Biochemist: The target is a DUF4288 domain-containing protein from Gammaproteobacteria: MLGLVKGNDQTIGFVYYCLLCGVINMDEVNRWAEKVIGENEVSDLPDYIFDLIDFKGEVTELRRLIGLFPSWECTKAQDRAVCGIAVKRGEKLSQDDVSFNEEQALEALKKHPEIEKLFRETFPFIDL

The starting nanobody, numbered sequentially along its chain, is: QVQLQESGGGLVQAGGSLRLSCAASGNISGFLLSGWYRQAPGKEREFVASIYRFGRTNYADSVKGRFTISRDNAKNTVYLQMNSLKPEDTAVYYCAVDIGGRSSSEDEADYWGQGTQVTVSS

A model of the two together, with the target as the first chain:
């Protein structure tokens, strides 16, 4: 199960979530799409994956391109763990935008190894 | 169950300023992306500005240097400061938020406000 289509969208949902959080950037979405194409039969992939290789538009245009509403569900603790990945990648948490600090985000990541595992499996080209 | 309410629109002369507010209410756990869009009569809705969870912002080329998006998480409110307004900025302005795909919307964002009219006279 690739998780790339309506009704089974966990993979694109996680990618989108990471993009919205700022954990990854659009270039890394492009590289992820290349990985997906390299690992799968073309006939198994939704059309939007091929458009993502060189997509340079705004995030809001991305939802329109995908043509489905991707979702990835997580607990509040797992969400904080994703923010911990952002911290490890050098993002500063804006004190105006989150209710926790960088140390708390990193601690959440340590407590949720399933989040780090999912991130590394999804983006193996990123050194975490 | 998120409700968005825009305010601050109105009639203003070219060169003037307006500040739009978008207050969010309901059962929310946090926004990942907040933004402003606008739609002029007979045109498609277009992106204006967005602010990511960690404070990074993006702007449409047509508004860069004139508009500023900001957010107050304690109030669950997003702002759009619009300076040096031009007649081409005339549109209905919509607030939108994305919480990571938790709505049934297949649109550019999970939730949308009802819009506030901005009219810039020459």

Structural biologist: Every structure and every effect on binding here is computed rather than measured.

Biochemist: What does G55H/S103E do?

Structural biologist: It is predicted to be harmless, with no gain. In CDR2, G55 only grazes the target's D97, while histidine hydrogen-bonds to the target's S94. The binder's neighboring F54 loses some packing, however, which may offset that. Position 103 in CDR3 makes no lasting contact either way. The parent sequence stays.

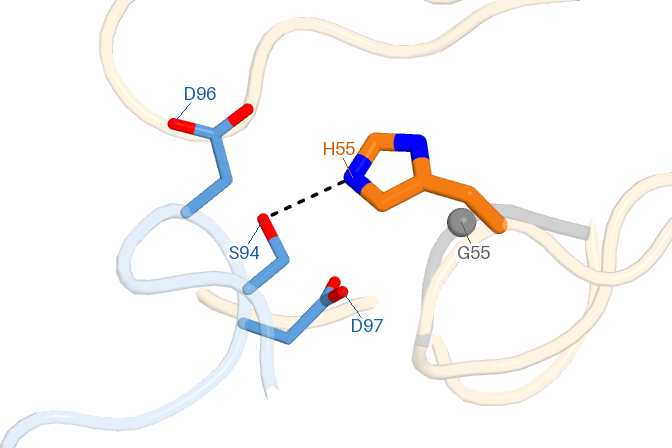
G55H near the target's S94, D96 and D97, with the old side chain gray, the new one orange and target residues blue. In every panel, a dashed line is a polar contact in that particular model; the text follows the consensus of the predictions, so the two can differ.

Biochemist: And G101A, in CDR3?

Structural biologist: Predicted binding is essentially unchanged, so the edit is dropped. Glycine skims the target's F69, P70 and S71, and alanine skims W72 and C74. Neither packs firmly.

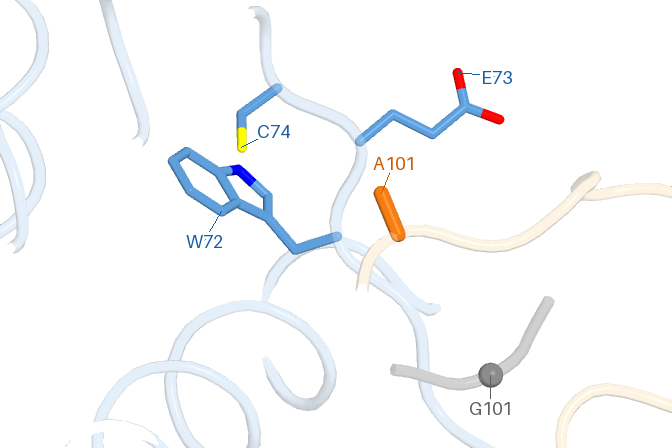
G101A beside the target's W72, E73 and C74, with the old binder laid onto the new pose.

Biochemist: How about D98E/R102K, both in CDR3?

Structural biologist: These charge-preserving edits are predicted to be harmless, but are not kept. Like aspartate, glutamate at 98 hydrogen-bonds to the target's Y16, packs against Y16 and L20, and forms a salt bridge with R63, so either acid seems to fit. R102 only brushes the target, and lysine finds no stable partner.

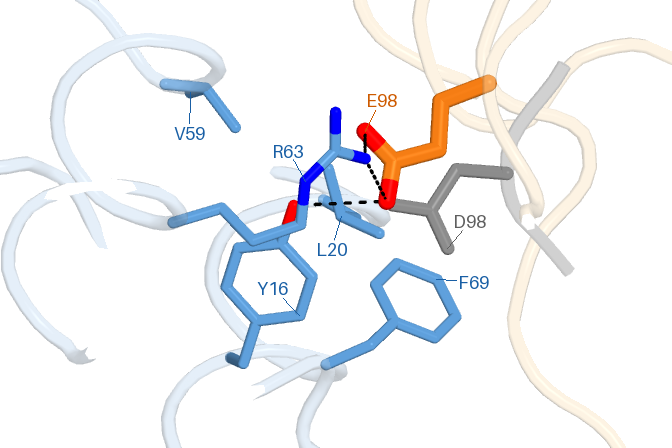
D98E among the target's Y16, L20, V59, R63 and F69.

Biochemist: What happens with F54H/D107T?

Structural biologist: The variant is predicted to weaken binding greatly and is discarded. F54 in CDR2 rests against the target's C21, C83, A86, L93 and V98, while the backbone of D107 in CDR3 hydrogen-bonds to the target's R63. The variant has no reliable modelled pose. Polar histidine may suit that hydrophobic patch poorly, though the two edits cannot be separated.

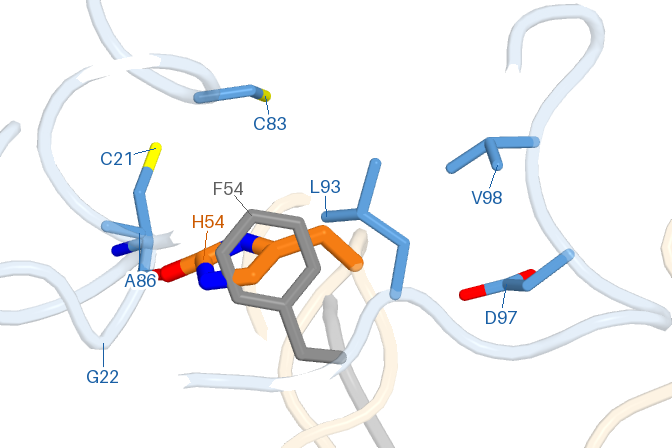
F54H with the target's C21, C83, A86, L93 and V98.

Biochemist: And R53N/F54I, in CDR2?

Structural biologist: That pair is predicted to be harmful, so the parent sequence stands. R53 packs against the target's C21 and pairs with D79, a salt bridge that neutral asparagine cannot make. Isoleucine also changes the shape offered to the hydrophobic patch. With the variant's placement uncertain, either edit could be responsible.

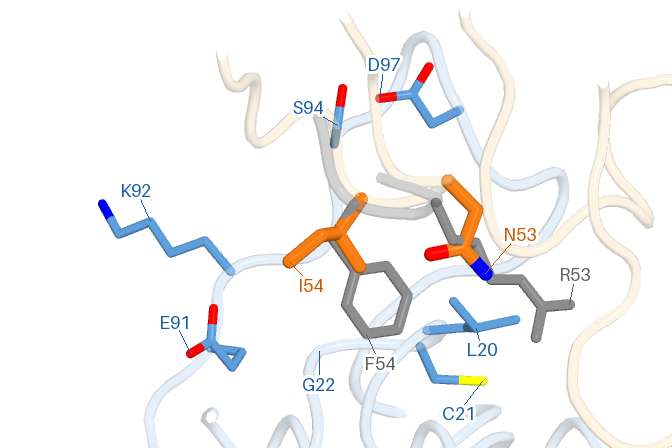
R53N/F54I near the target's L20, C21 and G22, with the variant laid onto the earlier design's pose.

Biochemist: What about F54L alone?

Structural biologist: It is predicted to strengthen binding and enters the parent sequence. Leucine retains packing with the target's C83 and L93, a smaller footprint than phenylalanine's. Meanwhile the framework's R71 settles against the target's D97, and the binder's N73 makes a backbone-to-backbone hydrogen bond with D96. Perhaps a smaller hydrophobic side chain lets this region seat better.

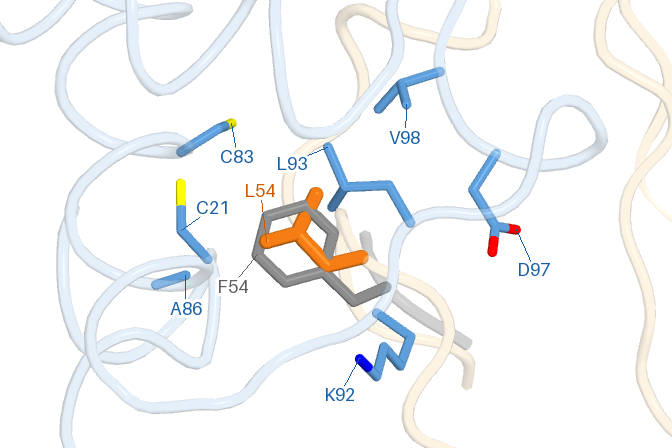
F54L among target residues including C21, C83, A86 and L93.

Biochemist: Back in CDR3, what does R102Y/E106V do?

Structural biologist: It is predicted to be harmless, and no more. Tyrosine packs against the target's K76 and D79, where arginine made only glancing contacts elsewhere. But valine largely gives up E106's packing with the target's F69, and the binder's E108 loses its salt bridge to R64. These changes may cancel, and neither edit is kept.

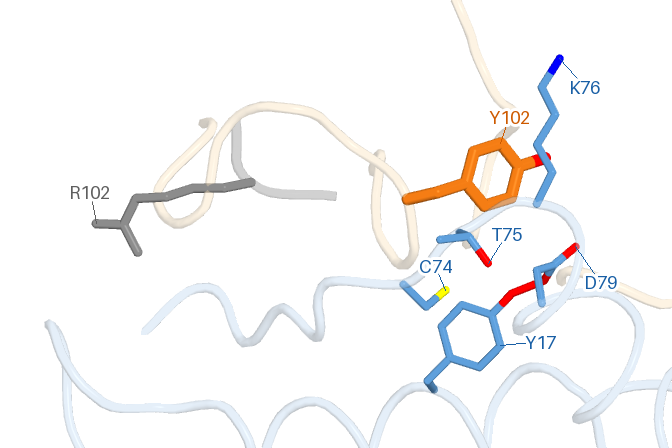
R102Y near the target's Y17, K76 and D79, with the old binder laid onto the new pose.

Biochemist: How does L54I/G55L fare?

Structural biologist: It is predicted to be very harmful and is rejected, with no trustworthy pose. L54 had packed against the target's C83 and L93. Both variants carrying isoleucine here fare poorly, so branching near the backbone may fit badly, but each has a second edit. Here, replacing the flexible G55 could also strain CDR2.

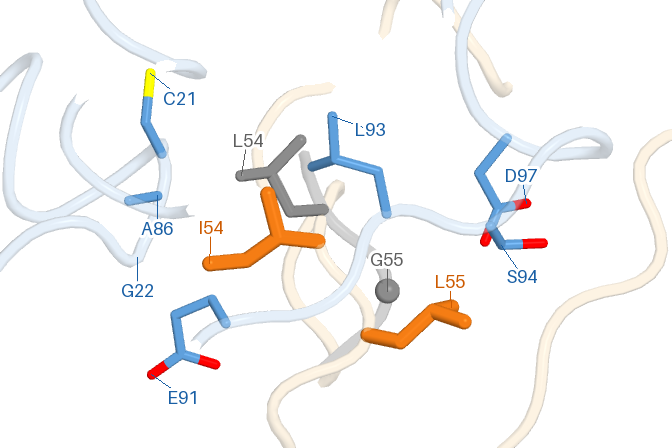
L54I/G55L near the target's C21, A86, L93 and D97.

Biochemist: And L33M/G101F?

Structural biologist: Together they are predicted to be helpful, and both are carried forward. Phenylalanine packs against the target's C74, K76 and D79, where glycine had no lasting contact. In CDR1, methionine trades leucine's packing with the target's L20 for light touches on L20, V59 and R63. The ring's added surface is a tempting explanation, but neither edit is isolated.

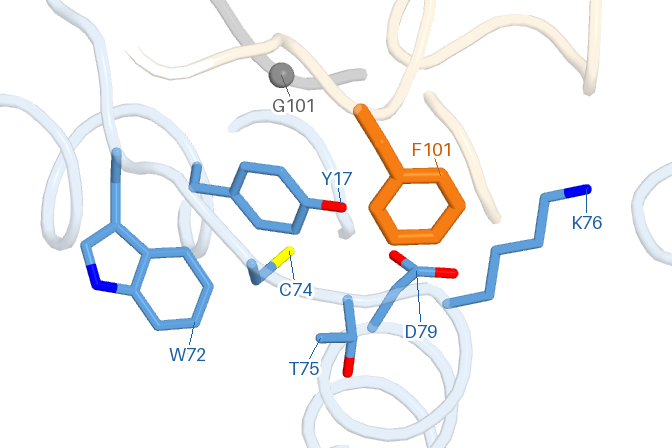
G101F beside the target's C74, K76 and D79.

Biochemist: What comes of S29T/Y52A?

Structural biologist: A large loss of binding is predicted, and the parent sequence stays. S29 in CDR1 hardly reaches the target's K76, whereas Y52 in CDR2 lies against the target's L19 and L20. Alanine cannot cover those leucines as a ring does, which is the likelier cause, although there is no dependable pose to confirm it.

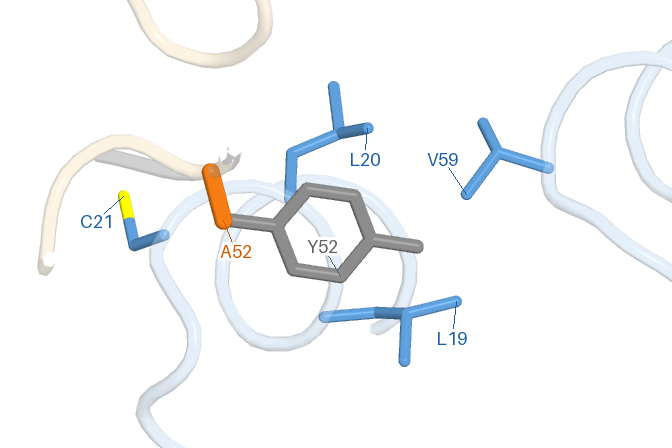
Y52A facing the target's L19, L20, C21 and V59.

Biochemist: What about F101S/R102V?

Structural biologist: The pair is predicted to be harmless and is not adopted. Serine gives up the ring's packing and only skims the target from S71 to C74. Valine loses arginine's hydrogen bond and packing with the target's S71. The contacts don't explain why this costs nothing, but it cautions against crediting F101 alone for the earlier gain.

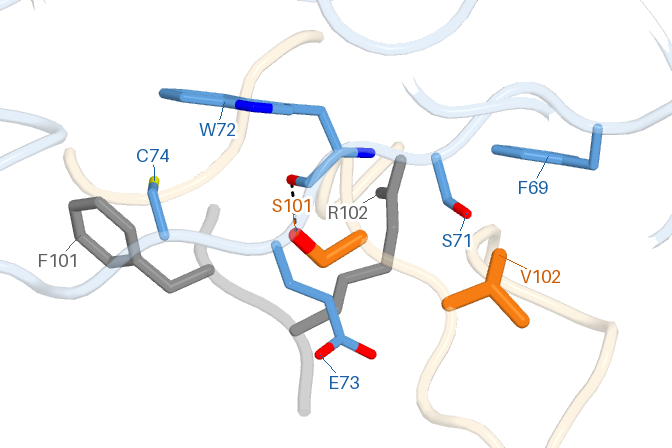
F101S/R102V near the target's S71, W72, E73 and C74, with the old binder laid onto the new pose.

Biochemist: And L32Y/D110L?

Structural biologist: This variant is predicted to weaken binding, so it is set aside. In CDR1, tyrosine keeps leucine's packing with the target's Y17 and L20 and adds C21. In CDR3, leucine packs against the target's T60 and R63, but forfeits D110's salt bridge to R63 and its contact with F69. Losing that charge pair plausibly matters, though tyrosine's bulk could contribute.

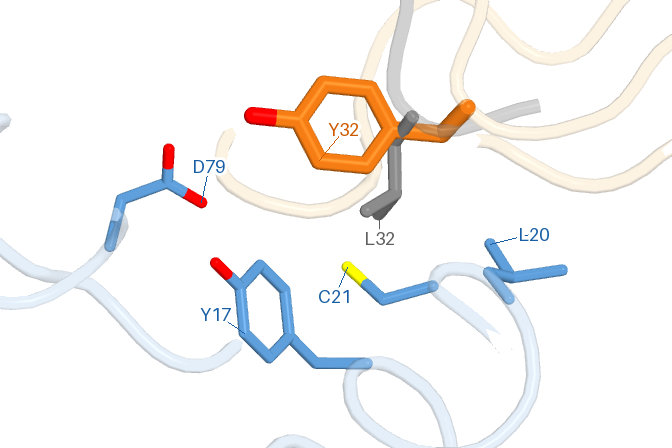
L32Y against the target's Y17, L20, C21 and D79.

Biochemist: What does L54R/F101L do?

Structural biologist: It is predicted to weaken binding severely and is dropped, with no convincing pose. L54 had nestled against the target's C21, C83, E91 and L93, a mostly nonpolar site where burying a charge would be costly. F101's ring contacts are also at stake, but that position has tolerated serine, so I suspect the arginine.

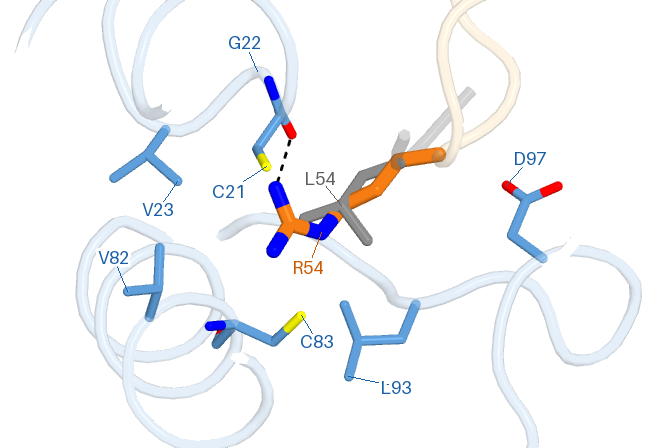
L54R near the target's C21, V82, C83 and L93.

Biochemist: How about Y52F/F101R?

Structural biologist: The combination is predicted to strengthen binding and becomes the parent sequence. Without tyrosine's hydroxyl, F52 still covers the target's L19 and L20 and adds V59, a fitting match for nonpolar side chains. R101 leaves the ring's former site and packs against the target's E73. The binder's D98 also gains packing with Y16 and L20. Either edit could carry the benefit.

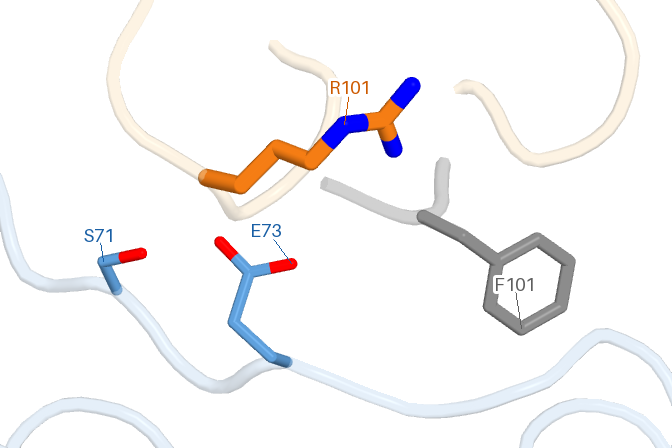
F101R beside the target's S71 and E73, with the old binder laid onto the new pose.

Biochemist: And M33Y/A109T?

Structural biologist: Both are kept, as the pair is predicted to be helpful. Tyrosine preserves methionine's packing with the target's L20 and V59, and its hydroxyl can reach the target's E58, adding a hydrogen bond. The binder's S50 now bonds to E58 too. In CDR3, threonine packs against the target's F69, which alanine only brushed. Both edits add contacts, so the credit cannot be divided.

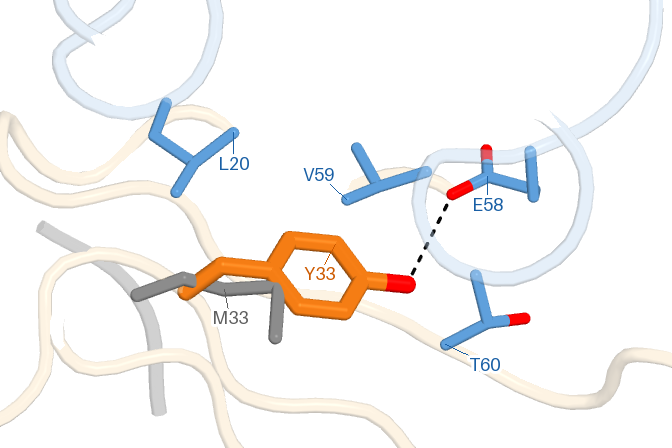
M33Y with the target's L20, E58, V59 and T60.

Biochemist: What about N58Y, in CDR2?

Structural biologist: It is predicted to be harmful and is not kept. The binder's N58 hydrogen-bonds to the target's E58, whereas tyrosine makes no stable contact. The binder's Y33 and S50 lose their bonds to E58 as well, although Y37 gains one. The small amide appears to support a polar network that the ring disrupts.

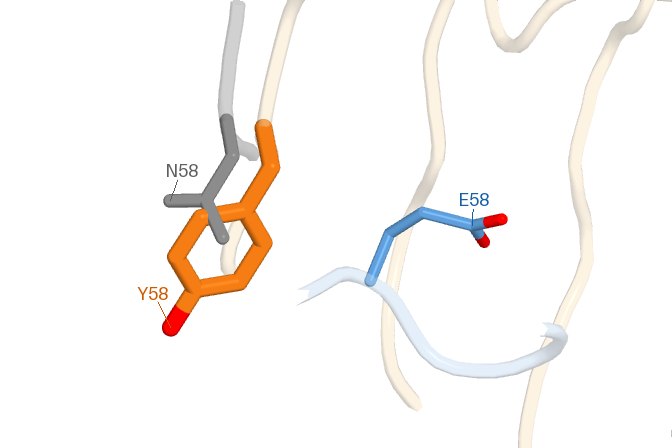
N58Y near the target's E58.

Biochemist: Which design comes out best overall?

Structural biologist: The one carrying L33Y/Y52F/F54L/G101R/A109T, which has a confidently modelled interface and is predicted to bind much more strongly than the starting nanobody: QVQLQESGGGLVQAGGSLRLSCAASGNISGFLYSGWYRQAPGKEREFVASIFRLGRTNYADSVKGRFTISRDNAKNTVYLQMNSLKPEDTAVYYCAVDIGRRSSSEDETDYWGQGTQVTVSS

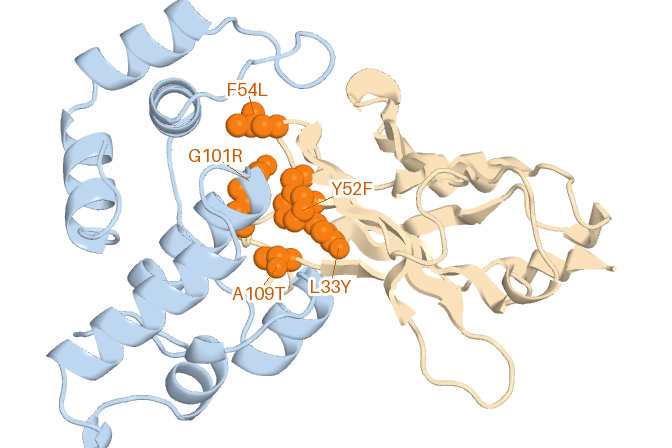
The final complex, with the target pale blue, the binder pale orange and side chains that differ from the start as orange spheres.

Biochemist: So what does this target want from a binder?

Structural biologist: The predictions favor a hydrophobic center over the target's Y17, L19, L20, C21 and V59, supplied by the binder's L32, Y33 and F52. Beside it, leucine is favored at binder position 54, against the target's C83 and L93.

Around that center, they favor matched polar partners. The binder's Y33, S50 and N58 hydrogen-bond to the target's E58, and an acid at binder position 98 bonds to Y16. The binder's R53, R71 and D110 pair with the target's D79, D97 and R63, respectively. T109 adds packing with the target's F69, while binder positions 101 to 103 seem comparatively permissive.

The predictions argue against tyrosine at binder position 58. More tentatively, since these edits came in pairs, they discourage polar, charged or beta-branched side chains at 54, losing the ring at 52, and removing the charges at 53 and 110.